The target is a bacterial thioesterase-like protein. Its site combines the edge of a β-sheet with neighbouring helices and loops that carry both hydrophobic and charged side chains.

Target sequence: MTLPETHLTVKSEWIDHNGHMNVAFYVLAFDQATDQVYETWGLGLDYPDREQHSIFTIGMNVDYLSEAFQGDPLRVETQLIDMDHKRIHYLHSMYHATGNQLLARNECLCMNIDLATRRSASFPASVIALLNPVMTEHRQLAPPANVGRLLEIRKDSAAVK

The starting design, a 63-residue minibinder: MSKVEKTDDGLELIFEEDGFKQRFIINARGITPEEFRKFLEALLEIAKRHKMPELVEFLEKLL

Backbone model:
Amino acid sequence: MTLPETHLTVKSEWIDHNGHMNVAFYVLAFDQATDQVYETWGLGLDYPDREQHSIFTIGMNVDYLSEAFQGDPLRVETQLIDMDHKRIHYLHSMYHATGNQLLARNECLCMNIDLATRRSASFPASVIALLNPVMTEHRQLAPPANVGRLLEIRKDSAAVK
Amino acid sequence: MSKVEKTDDGLELIFEEDGFKQRFIINARGITPEEFRKFLEALLEIAKRHKMPELVEFLEKLL
């Protein structure tokens, strides 16, 4: 079993004045990984039109751990950490593809929103059918270190304020 | 009724509309204040691309 992967190569236009990969591009690279997994989870760009729902980010961490340079081959791996009937919690880990040095991490907590009511709502059955196998598969992996301390799906809470 | 609270290494953004309340926890560690502005600009670009008008408005007020 392998996690979903997004592959990138650091381009010259992504380099800041210090010769390093611009911090903004780390975020944009993580967004590409999100787009890729969302397409397979039934949460892609057509989701609002298809289901009249939207997936909304309610929390994000980005940890910048090491620098990246022009020409570096990058690999972003995505792990679904947790989910419930209306939320997903996942982690993108960006590695230097040669030697597997961890460069950065992006942790996201997201909420499904019904666009008609503008309130949180359960995922449609079609989305649950796609997410459940992913969660079952990814649950087999050890939990990533230092994840979920500030971003977590709280169980048994009647209200989130 | 949105507001921003600075933390040690990030922001807590509270976005509130009638019938909808969201709390965004945004942390970016190991970067300078100028780099943090560029981080927020990247978030804005993402919000626009994903057609998230409430988040776009919020980020534009920060920038």

The binder pairs its third strand with the sheet edge around target M60 and lays its first helix across the target's helical face. All structures and binding outcomes here are computed predictions, not measurements. Each variant adds one or more swaps to the incumbent, the best design so far, and is compared with it.

## Variant 1: I26L

Binder I26, on the third strand, only grazes target M60. With leucine there, predicted affinity is about unchanged, and the starting design stays. The leucine rests on target V62 in a shifted pose, where binder R23 gains a backbone hydrogen bond to the sheet while binder N27 and R29 lose theirs to target M60 and V62. The gains and losses may cancel.

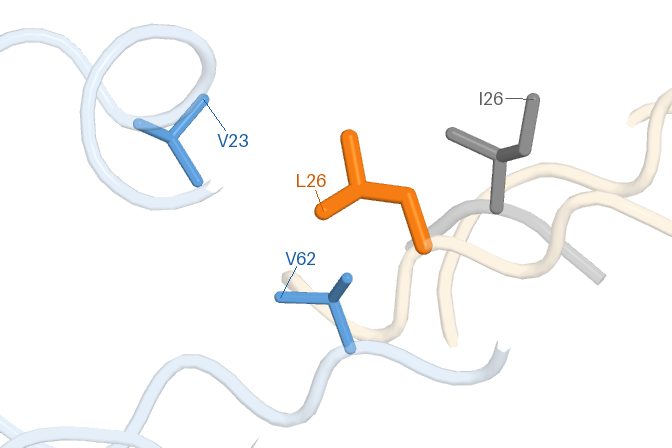
I26L beside target V23 and V62, with the old binder overlaid on the new pose, the old side chain gray, the new one orange and target residues blue. In every panel, a dashed line is a polar contact in that particular model; some don't hold up in repeat predictions, and the text doesn't count them.

## Variant 2: I25T

Binder I25 pairs its backbone with target M60 and touches target L151. The threonine variant scores level with the incumbent and is not kept. The pose shifts, with T25 pairing with target M60 and V62 and touching N61. Both side chains are β-branched and suit a strand, which may explain the tolerance.

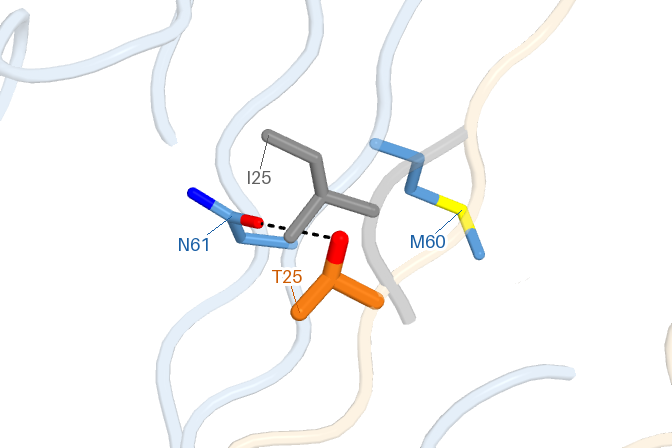
I25T with target M60 and N61, the old binder overlaid on the new pose.

## Variant 3: I25N, I31W, I46R

Alongside strand residue I25, this variant changes loop residue I31, which touches target Y64, and helix residue I46, which lies against target L28 and D31. Predicted affinity holds steady, so the incumbent remains. In a shifted pose, N25 pairs with target M60 and V62, W31 spans target V23 and Y64, and R46 forms a salt bridge with target D31. These plausible contacts bring no net benefit.

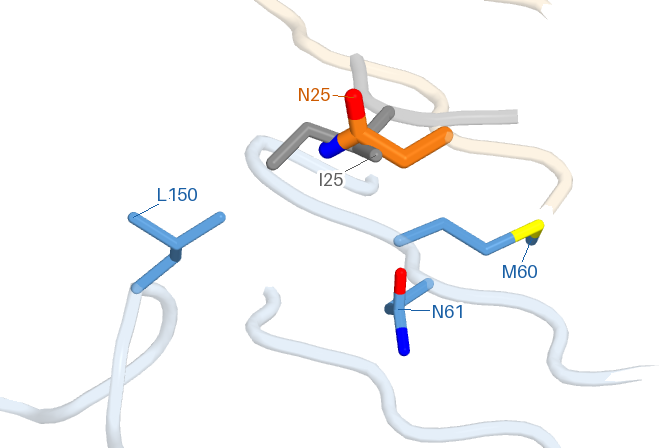
I25N with target M60, N61 and L150, the old binder overlaid on the new pose.

## Variant 4: F20I, F24Y, R49K

On the binder's third strand, F20 has no steady contact, while F24 covers target F56, T57 and I58. Helix residue R49 forms salt bridges with target D31 and D35. Predicted affinity increases, and all three swaps are carried forward.

I20 now reaches target I113, Y24 lies on target T57 and M60, and K49 keeps the salt bridges while touching target L45. The pose shifts, pairing binder R23 with target I58 and M60 and bringing binder D18 to target R118. Similar shifts were neutral before, so the side-chain contacts are a likelier cause, though no single swap can be credited.

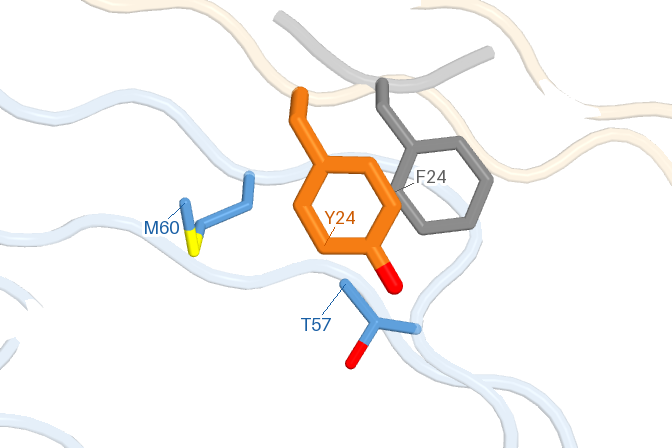
F24Y with target T57 and M60, the old binder overlaid on the new pose.

## Variant 5: Q22F, A28V, H50M

Strand residue Q22 touches target T57, loop residue A28 meets target Y64, and helix residue H50 brushes target D31, D35 and L45. The variant is a poorer predicted binder and is dropped. No reliable pose emerges, so contacts cannot show which of these more hydrophobic side chains is responsible.

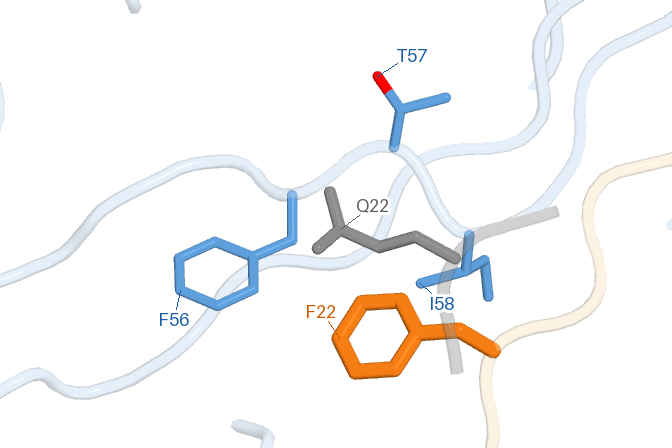
Q22F with target F56, T57 and I58.

## Variant 6: F39D

F39 projects from the binder's first helix onto target V27. Predicted affinity decreases sharply with aspartate, and phenylalanine stays. The binder can no longer be placed with confidence. Probably the swap both removes hydrophobic packing and puts a charge where it is costly to shed water.

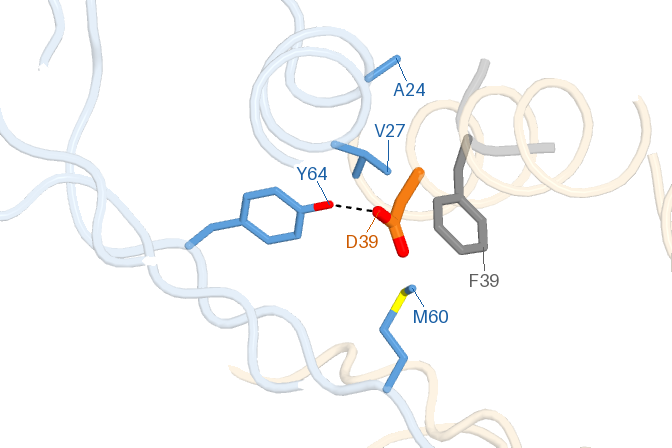
F39D with target A24, V27, M60 and Y64.

## Variant 7: E34L

Binder E34, on the first helix, has only a glancing contact with target H17. The swap makes little difference to predicted affinity and is not adopted. Leucine finds no lasting partner, suggesting that this position lies outside the working interface.

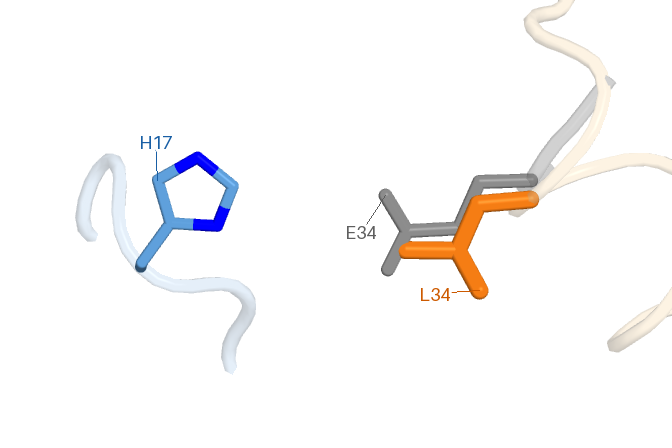
E34L with target H17.

## Variant 8: I46D

Helix residue I46 sits against target L28 and D31. The aspartate variant scores below the incumbent and is set aside. Its pose is uncertain, but repulsion from target D31 and lost packing are likely causes. The earlier tolerance of arginine here, among other swaps, fits that reading.

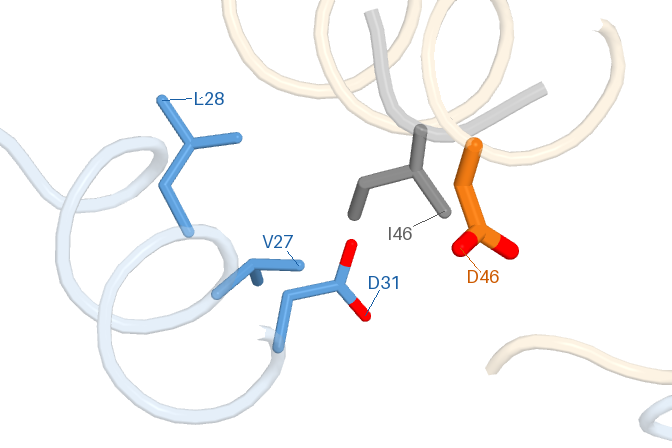
I46D with target V27, L28 and D31.

## Variant 9: N27T, H50F

Loop residue N27 hydrogen-bonds to target N61 and D63, and its backbone pairs with target V62 and Y64. Binder H50 lightly contacts target D31, D35 and L45. This is a far poorer predicted binder, without a dependable pose, and neither swap is kept. Threonine may be unable to reproduce the amide's hydrogen bonds, but H50F could also contribute.

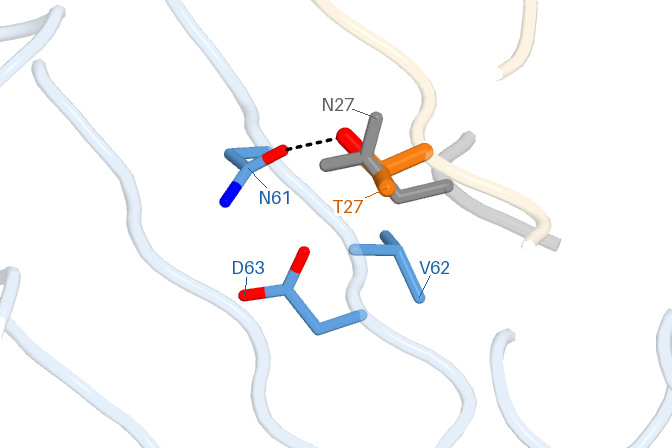
N27T with target N61, V62 and D63.

## Variant 10: A42I

Binder A42 offers only a methyl group from the first helix to target A24 and L28. Predicted affinity increases greatly, making this variant the incumbent. Isoleucine retains those partners and reaches target F25, while binder A28 and E35 gain contacts around target N22 and V23. The larger side chain apparently fills hydrophobic space that alanine leaves open.

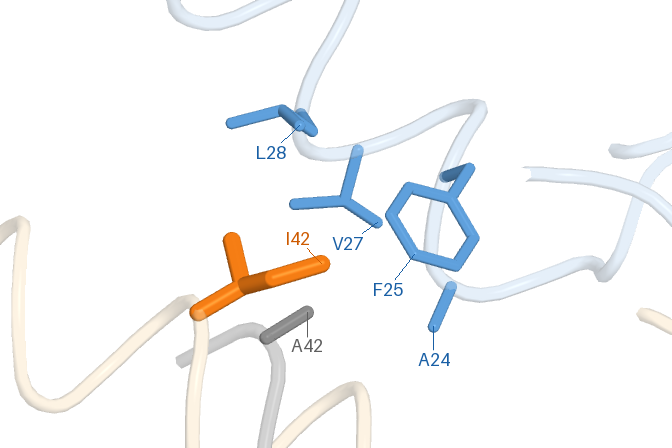
A42I with target A24, F25, V27 and L28.

## Variant 11: K38I, K51Y

Helix residue K38 lies on target A24 and F25. Loop residue K51 touches target P48 and forms a salt bridge with target D49. The variant scores above the incumbent and replaces it.

I38 keeps the same partners, while Y51 gives up the salt bridge and rests against target P48 and L115. Both swaps remove a charge from a nonpolar contact, a plausible benefit, although their contributions cannot be separated.

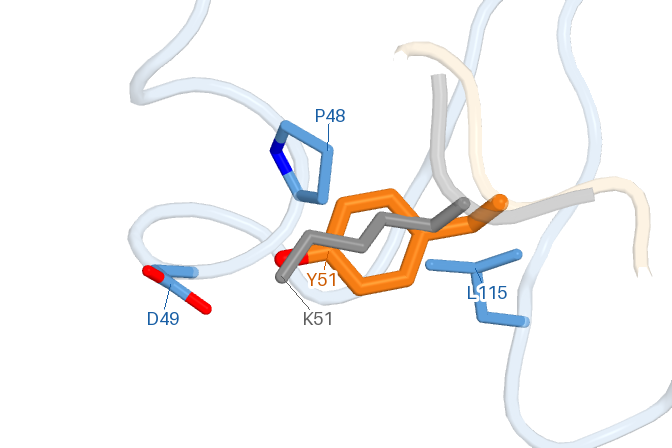
K51Y with target P48, D49 and L115.

## Variant 12: Q22L, I42V, H50Y

Binder Q22 now hydrogen-bonds to the backbone of target T57, and I42 covers target A24, F25 and L28. Binder H50 touches target Y38 and bonds through its backbone to target S54. A large decrease in predicted affinity follows, and the incumbent stands.

L22 touches target I58 but loses the hydrogen bond, V42 retains only target L28, and Y50 adds contacts with target D35 and I55. The shorter reach at position 42 is a reasonable suspect, given isoleucine's advantage over alanine, but it is not tested alone.

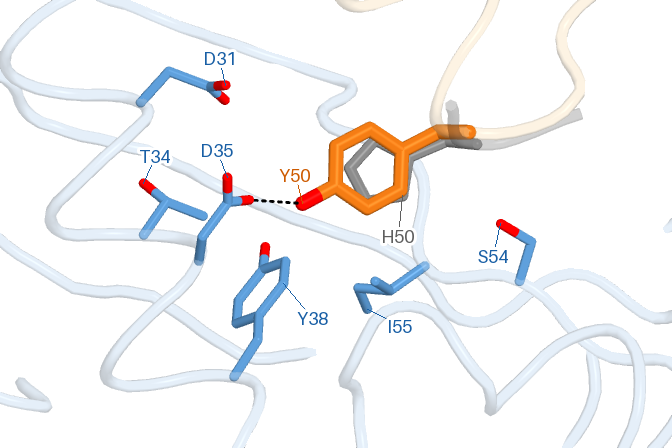
H50Y with target D31, T34, D35, Y38, S54 and I55.

## Variant 13: I25T, P53H

Binder I25 pairs with target M60 and V62 and leans on N61, while P53, on the binder's second helix, skims target R118. Predicted affinity decreases, and both swaps are discarded. T25 keeps the backbone pairing but loses the packing, and H53 settles against target R118. I25T was neutral in the starting design, which casts suspicion on P53H, though the background has since changed.

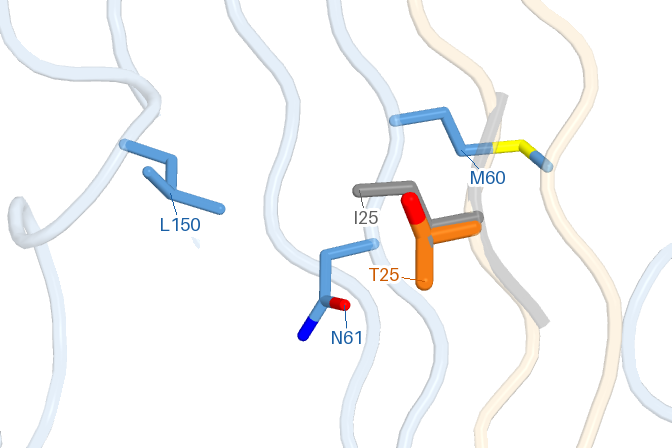
I25T with target M60, N61 and L150.

## Variant 14: I46M

In the incumbent, helix residue I46 rests on target D31. Methionine makes a poorer predicted binder, so isoleucine is retained. The new side chain touches the same residue, and the contacts do not explain the loss.

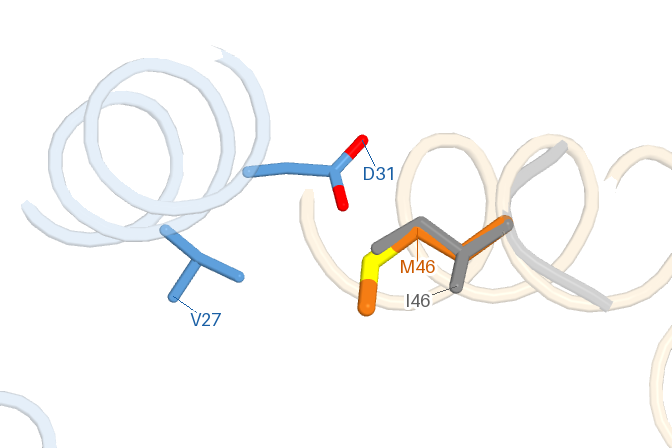
I46M with target V27 and D31.

## Variant 15: P53H, K61E

Both positions lie on the binder's second helix, where P53 just reaches target R118 and K61 has no steady partner. The variant scores far below the incumbent and is dropped. H53 remains marginal and E61 makes no stable contact, so direct contacts offer little explanation. Losing proline's rigidity or reversing a charge may affect the binder's own structure.

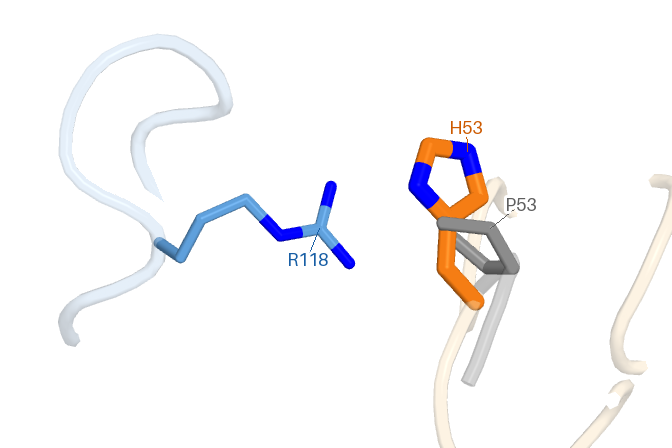
P53H with target R118.

## Variant 16: E17Q, I38D, I46M

E17, on the binder's second strand, has no lasting target contact. On its first helix, I38 covers target A24 and F25, and I46 meets target D31. Predicted affinity is essentially the same, and the incumbent stays.

Q17 remains unengaged, D38 hydrogen-bonds to target N22, and M46 still touches target D31. Since I46M alone is unfavorable, the other swaps may compensate, perhaps through the new hydrogen bond.

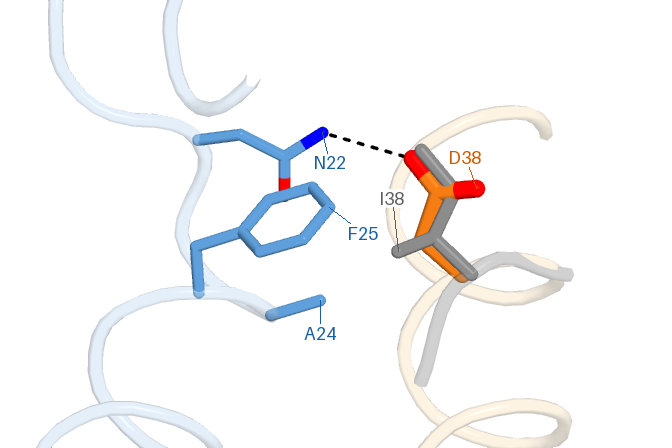
I38D with target N22, A24 and F25.

## Variant 17: E35L

Helix residue E35 lies against target N22 and V23, close to the like charge of target D16. With leucine, predicted affinity decreases steeply, and the swap is not kept. L35 touches target V23 and A24 but leaves N22. Glutamate's fit at this polar rim may matter more than any repulsion it causes.

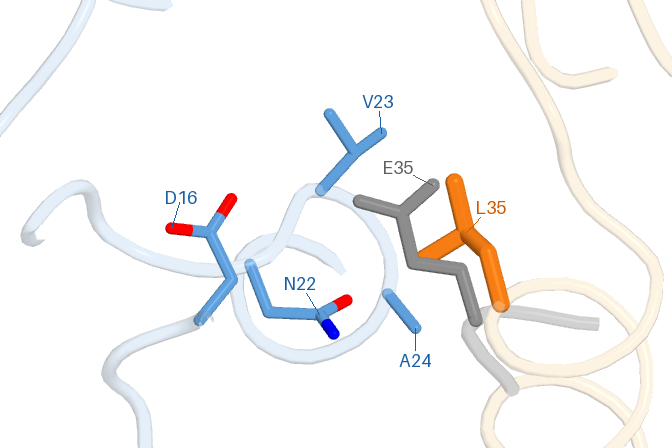
E35L with target D16, N22, V23 and A24.

## What the target favors

The best design is variant 11, which carries F20I, F24Y, K38I, A42I, R49K and K51Y. It is a far better predicted binder than the start, with a confidently modelled interface.

Final sequence: MSKVEKTDDGLELIFEEDGIKQRYIINARGITPEEFRIFLEILLEIAKKHYMPELVEFLEKLL

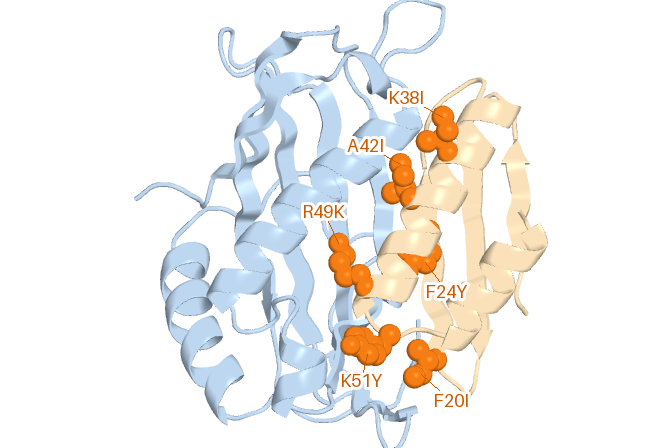
The final complex, with the target pale blue, the binder pale orange and side chains that differ from the start as orange spheres.

The predictions favor a binder that extends the target's sheet. The backbones of binder R23 and I25 pair with target I58, M60 and V62, aromatic Y24 covers target T57 and M60, and the amide of N27 bonds to target N61 and D63.

On the binder's first helix, the clearest preferences are isoleucine at 42 against target A24, F25 and L28, phenylalanine over aspartate at 39, and glutamate over leucine at 35. Isoleucine suits position 46, while 38 appears to accept either hydrophobic packing or a hydrogen bond. A positive residue at 49 facing target D31 and D35, and tyrosine at 51 against target P48 and L115, belong to favored combinations.

The predictions argue against aspartate at binder positions 39 and 46, methionine alone at 46, and a smaller side chain at 42. Replacing binder Q22, N27, H50 or P53 also calls for caution, although that evidence comes only from combined swaps. Added hydrophobic bulk is most clearly favored where it meets the target's nonpolar helical patch, and brings no predicted gain at binder positions 34 and 35 on the polar rim.